Shaping a nanobody against a phage integrase domain

The binder covers a patch of helices and loops where greasy side chains lie among charged ones. This surface belongs to the target, a phage integrase N-terminal SAM-like domain-containing protein from Marinilabiliaceae. All structures and binding effects here are computed and await experimental testing.

Target sequence: MRKKTSLTIVERAMVLVPEFKSRAVKLEHQVVLRGQSASTLNNYIRRIALFVIHFEKLPEQVSEDEINEYLVALARDPKAPSRSSFKHMVYGLRYYYRLLGMNKKAIALPSLKQDTKLPIVLNQQELKMLFAV

Starting nanobody: QVQLVESGGGLVQPGGSLRLSCAASGFTFSDYAMYWVRQAPGKGPEWLSHMKGPGSNPKYTDSVKGRFTISRDNAKNTLYLQMNSLKPDDTAVYYCVAYEVLFPEPEYWGQGTQVTVSS

Numbering runs sequentially along each chain, without an antibody scheme. Every change is in the binder, and each mutant is built on and compared with the running best, initially the starting nanobody.

What happens on changing lysine 59 to glutamate and glutamate 105 to glycine? Computed binding goes down, and the mutant has no reliable placement. Lys59 in CDR2 had a salt bridge with the target's Glu56, which glutamate may repel. Glu105 in CDR3 had paired with the target's Arg46 and touched its Ile9.

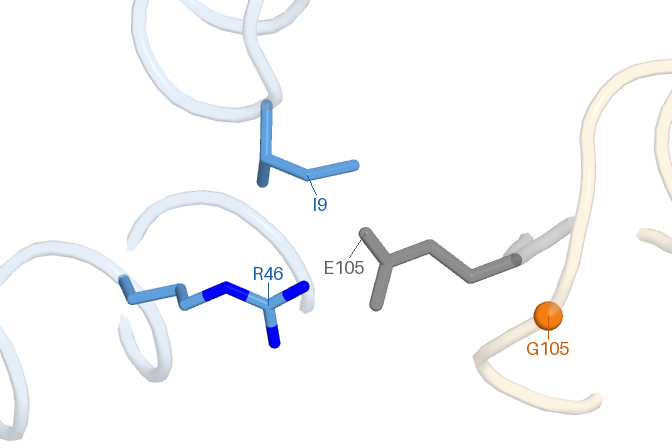
Glutamate 105 to glycine, overlaid on the earlier pose near target Ile9 and Arg46, with old side chains gray, new ones orange and target residues blue. Here and below, any dashes link polar atoms that lie close in one sampled model; the text counts only contacts that most of the models share.

How about lysine 59 to aspartate with glutamate 100 to lysine? The modelled interaction gets much weaker, leaving the pose uncertain. Both changes reverse a salt-bridging charge, so repulsion is plausible at the target's Glu56 and at its Lys79, the partner of Glu100 in CDR3.

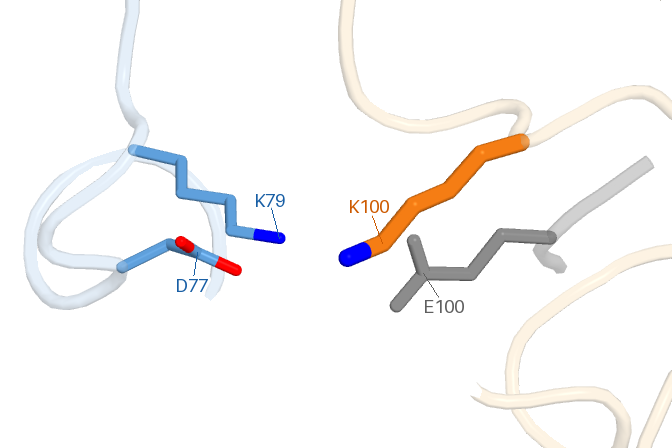
Glutamate 100 to lysine, with target Asp77 and Lys79.

What follows from tyrosine 35 to serine and proline 104 to glycine? The mutant underperforms badly in silico and cannot be placed with confidence. Tyr35 in CDR1 had rested on the target's Leu16. Pro104 in CDR3 had packed against the target's Leu50 and Ile53, with a backbone hydrogen bond to its Arg12. Smaller residues probably give up packing, and glycine may loosen the loop.

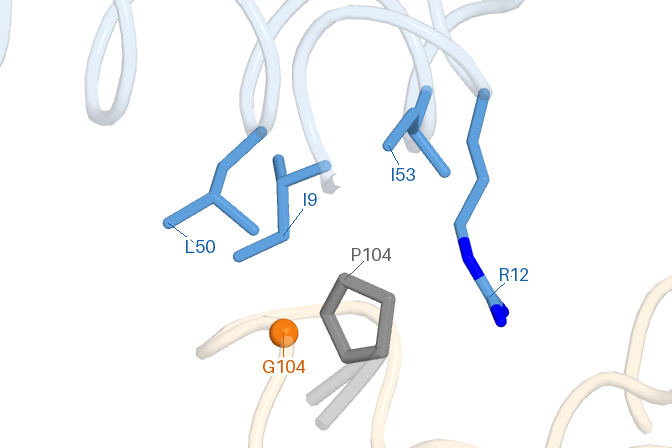
Proline 104 to glycine, with target Ile9, Arg12, Leu50 and Ile53.

And tyrosine 99 to leucine with glutamate 107 to arginine, both in CDR3? This is expected to be a much weaker binder, with no dependable pose. Tyr99 had lain against the target's Arg12 and Ile53, while Glu107 formed a salt bridge with that arginine. Losing the ring, opposing two positive charges, or both could be responsible.

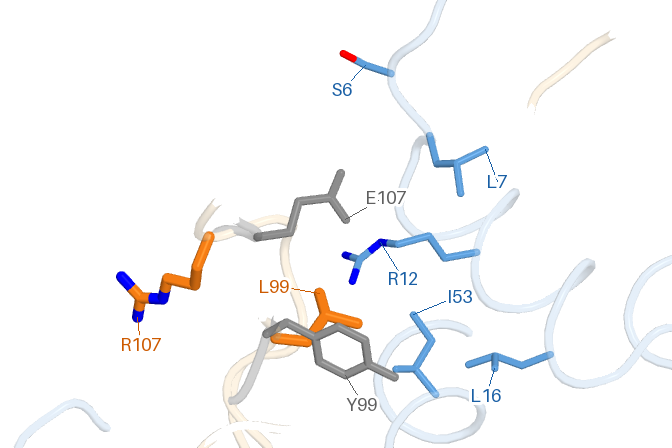
Tyrosine 99 to leucine and glutamate 107 to arginine, with target Ser6, Leu7, Arg12, Leu16 and Ile53.

What does lysine 52 to valine do alone? The change is computed to be unfavorable, and no clear pose emerges. Lys52 in CDR2 had hydrogen-bonded to the backbone of the target's His54 and leaned on its Glu56. Valine likely lacks the necessary reach and polar tip.

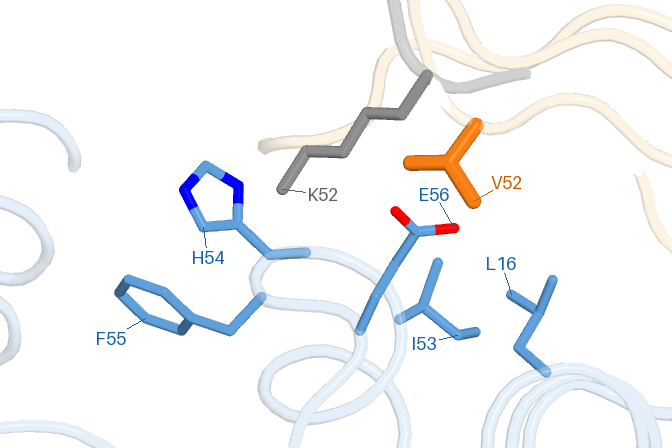
Lysine 52 to valine, with target Ile53, His54 and Glu56.

How do glycine 53 to aspartate and valine 101 to threonine fare? Computed binding goes up, and this mutant becomes the running best. Position 53 in CDR2 has no steady target contact before or after. Thr101 in CDR3 keeps valine's backbone hydrogen bond to the target's His54, while framework Trp47 loses contact with the target's Arg12. These contacts do not explain the gain.

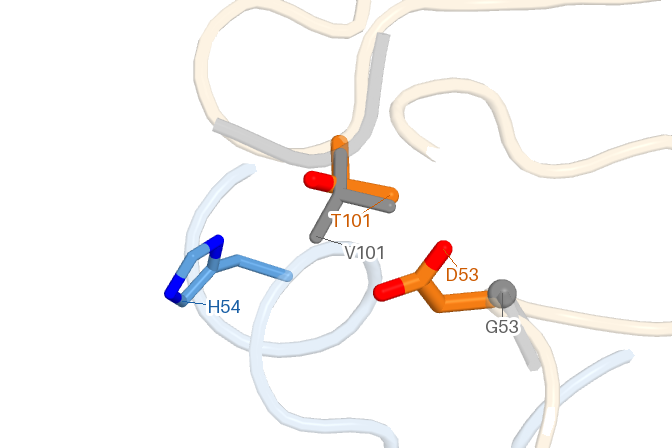
Valine 101 to threonine and glycine 53 to aspartate, with target His54.

What about proline 104 to tryptophan and glutamate 105 to aspartate? The modelled interaction gets far weaker, and the placement is unresolved. Tryptophan may be too bulky for proline's seat on the target's Leu50 and Ile53, and the shorter acid may miss its Arg46.

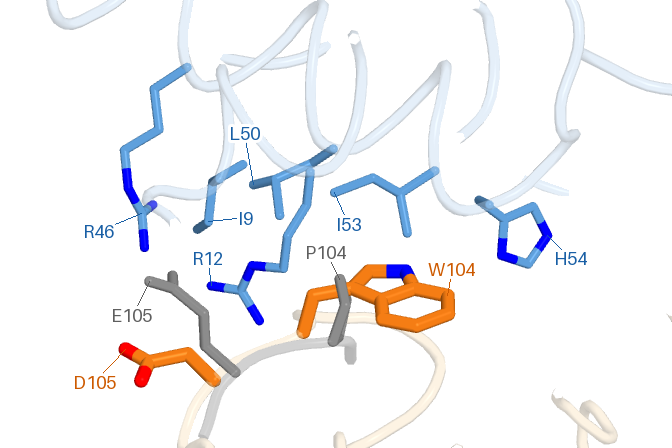
Proline 104 to tryptophan and glutamate 105 to aspartate, with target Ile9, Arg12, Arg46, Leu50 and Ile53.

What comes of phenylalanine 103 to isoleucine with glutamate 107 to glutamine? Computed binding drops sharply, without a trustworthy pose. Phe103 in CDR3 had spread across the target's Leu74, Asp77, Lys79 and Ala80. Isoleucine probably covers less of this patch, and neutral glutamine cannot form the salt bridge to the target's Arg12.

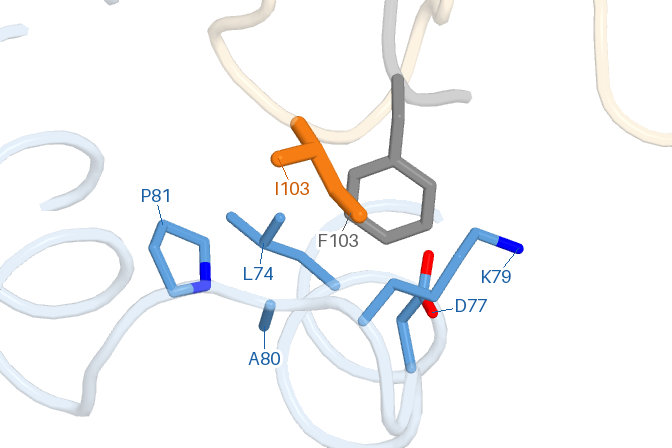
Phenylalanine 103 to isoleucine, with target Leu74, Asp77, Lys79, Ala80 and Pro81.

And threonine 101 to asparagine with proline 104 to aspartate? The pair is computed to be highly unfavorable, and the binder's position is in doubt. Asparagine could in principle keep the backbone bond to the target's His54, but aspartate would bring a charge to its greasy Leu50 and Ile53, a plausible cost.

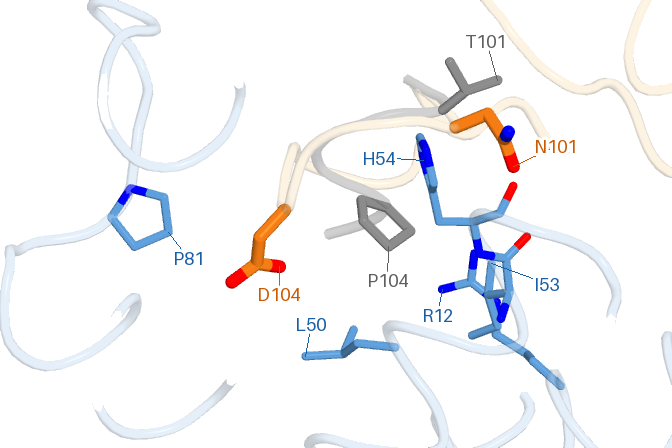
Proline 104 to aspartate and threonine 101 to asparagine, overlaid on the earlier pose near target Arg12, Leu50, Ile53 and His54.

What happens with lysine 52 to arginine and glutamate 100 to aspartate? This is expected to be a stronger binder, and both changes are carried forward. Arg52 keeps the hydrogen bond to the target's His54 backbone, adds one to its Ile53 backbone and forms a salt bridge with its Glu56. Asp100 still pairs with the target's Lys79. Arginine's broad, charged tip may help, though neither change is tested alone.

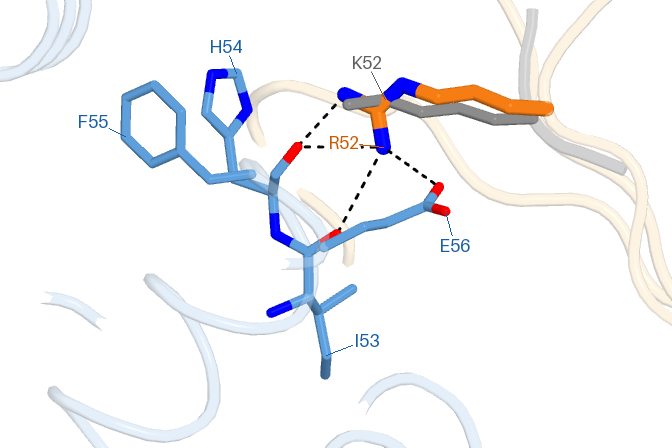
Lysine 52 to arginine, with target Ile53, His54, Phe55 and Glu56.

How about arginine 52 to valine with tyrosine 99 to leucine? The mutant underperforms by a wide margin in silico, and its pose shifts. Val52 merely rests on the target's Glu56, and Leu99 touches the target's Ile9 instead of its Ile53. Lys59 also loses its salt bridge. Thr101 gains contacts with the target's His54 and Tyr70, apparently too little to compensate.

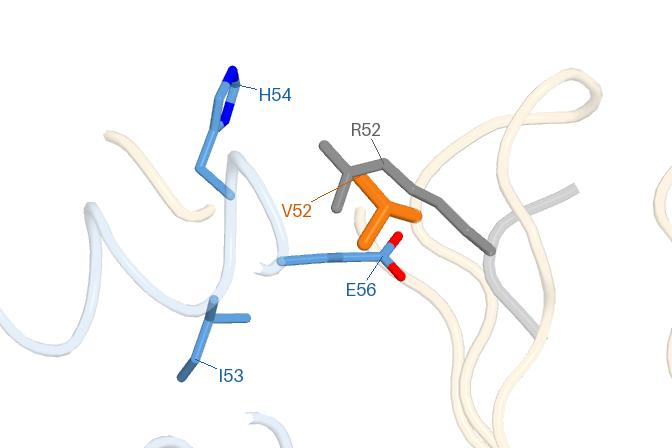
Arginine 52 to valine, with target Ile53, His54 and Glu56.

What does proline 106 to isoleucine do in CDR3? The modelled interaction gets stronger, making this the running best. Proline had no steady contact, whereas isoleucine packs against the target's Lys79. The binder's Phe103 and Glu105 now touch the target's Pro81, although Glu105 leaves Ile9 and Arg46. The added packing seems to outweigh that lost salt bridge.

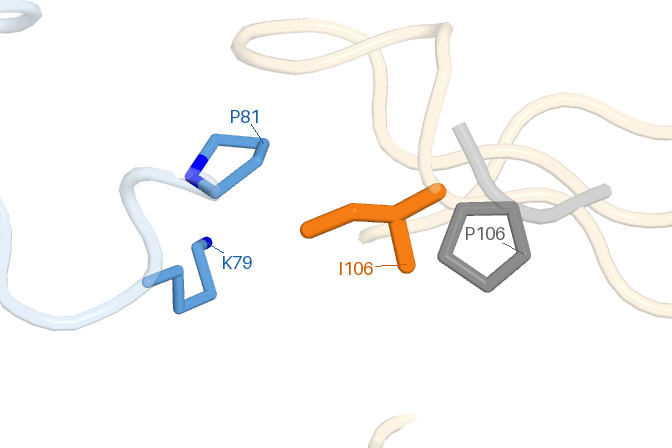
Proline 106 to isoleucine, with target Lys79 and Pro81.

What about glutamate 107 to methionine? Computed binding goes down steeply. Methionine lies against the target's Arg12 but cannot replace the salt bridge, suggesting that charge matters here, as the earlier arginine and glutamine mutants also hint.

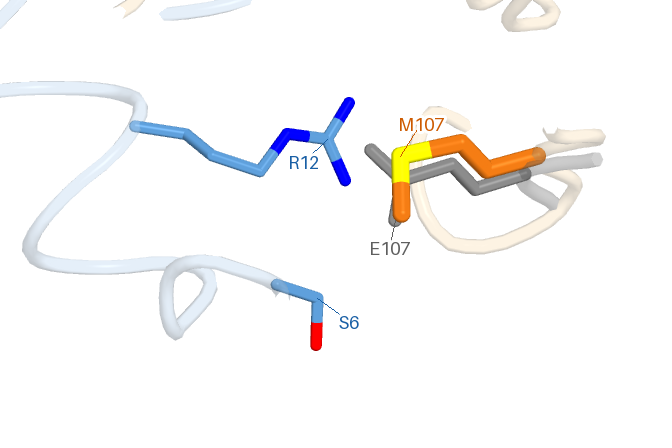
Glutamate 107 to methionine, with target Ser6 and Arg12.

And tyrosine 35 to aspartate with tyrosine 99 to aspartate? This is expected to be a far weaker binder. Tyr35 had only grazed the target's Leu7 and Arg12, and Asp35 makes no lasting contact. Asp99 gains a salt bridge with Arg12 but abandons the target's Ile53, so charge may be a poor substitute for the ring.

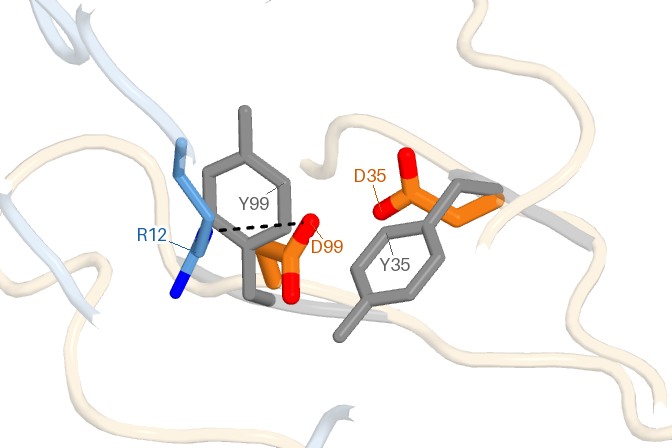
Tyrosines 99 and 35 to aspartate near target Arg12, with the old binder overlaid on the new pose.

How do histidine 50 to phenylalanine and threonine 101 to aspartate fare? Together they are computed to be unfavorable. His50 in CDR2 had touched the target's Leu16, and phenylalanine also reaches its Leu7, Arg12 and Val15. Asp101 adds a hydrogen bond to the target's His54. Small losses occur elsewhere, but the contacts offer no clear explanation.

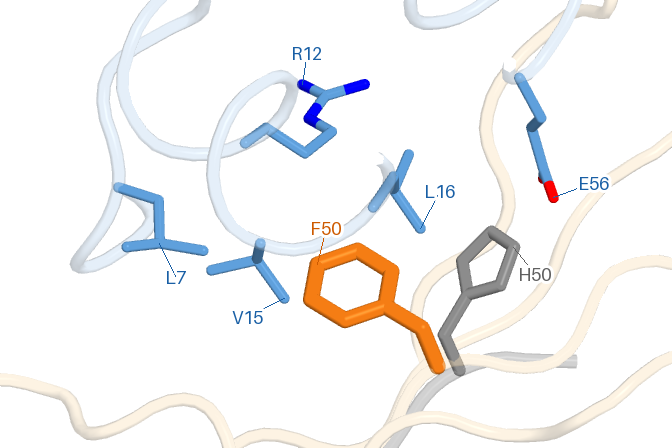
Histidine 50 to phenylalanine, with target Leu7, Arg12, Val15, Leu16 and Glu56.

What follows from tyrosine 99 to phenylalanine? The modelled interaction gets much weaker. The ring stays on the target's Arg12 but loses its Ile53. Only a hydroxyl is removed, so that group may help seat the ring, although no hydrogen bond from it to the target is seen.

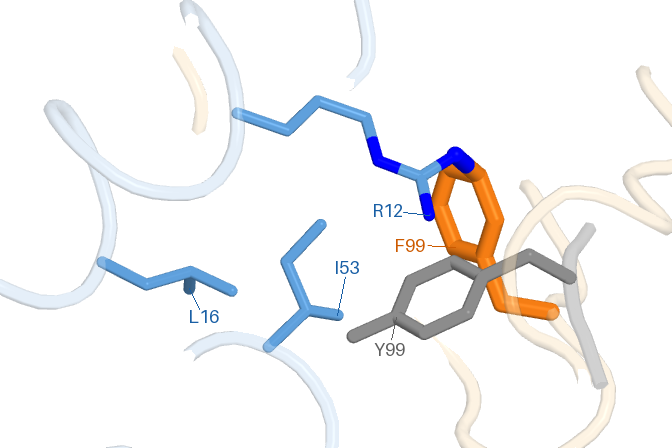
Tyrosine 99 to phenylalanine, with target Arg12, Leu16 and Ile53.

The overall best carries Arg52, Asp53, Asp100, Thr101 and Ile106. It far outperforms the starting nanobody in silico, with a confidently modelled interface.

Final nanobody: QVQLVESGGGLVQPGGSLRLSCAASGFTFSDYAMYWVRQAPGKGPEWLSHMRDPGSNPKYTDSVKGRFTISRDNAKNTLYLQMNSLKPDDTAVYYCVAYDTLFPEIEYWGQGTQVTVSS

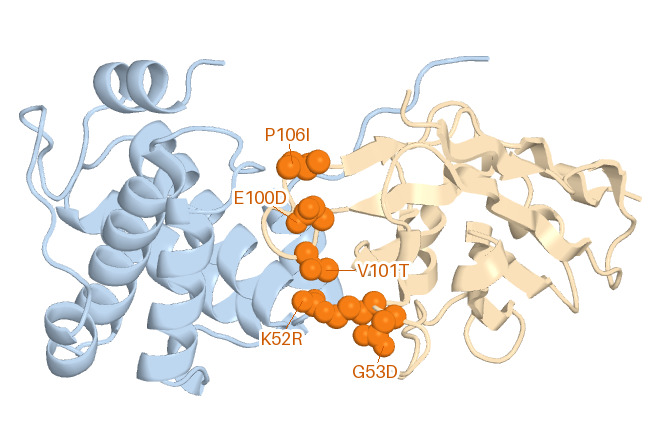
The final complex, with the target pale blue, the binder pale orange and side chains that differ from the start as orange spheres.

The predictions favor a binder whose CDR3 covers the target's greasy patches: Tyr99 on Ile53, Pro104 on Leu50 and Ile53, Leu102 and Phe103 around Leu74, and Ile106 along Lys79. Framework Pro45 and Trp47 cover the target's Leu7. Around this packing, they favor complementary charges, with acids at binder positions 100 and 107 facing Lys79 and Arg12, and Arg52 and Lys59 facing Glu56.

The predictions argue against replacing Tyr99, neutralizing Glu107 or shortening position 52 to valine, each supported by a single change. Reversing the paired charges or replacing Phe103 or Pro104 also looks costly, though that evidence comes only from combined changes.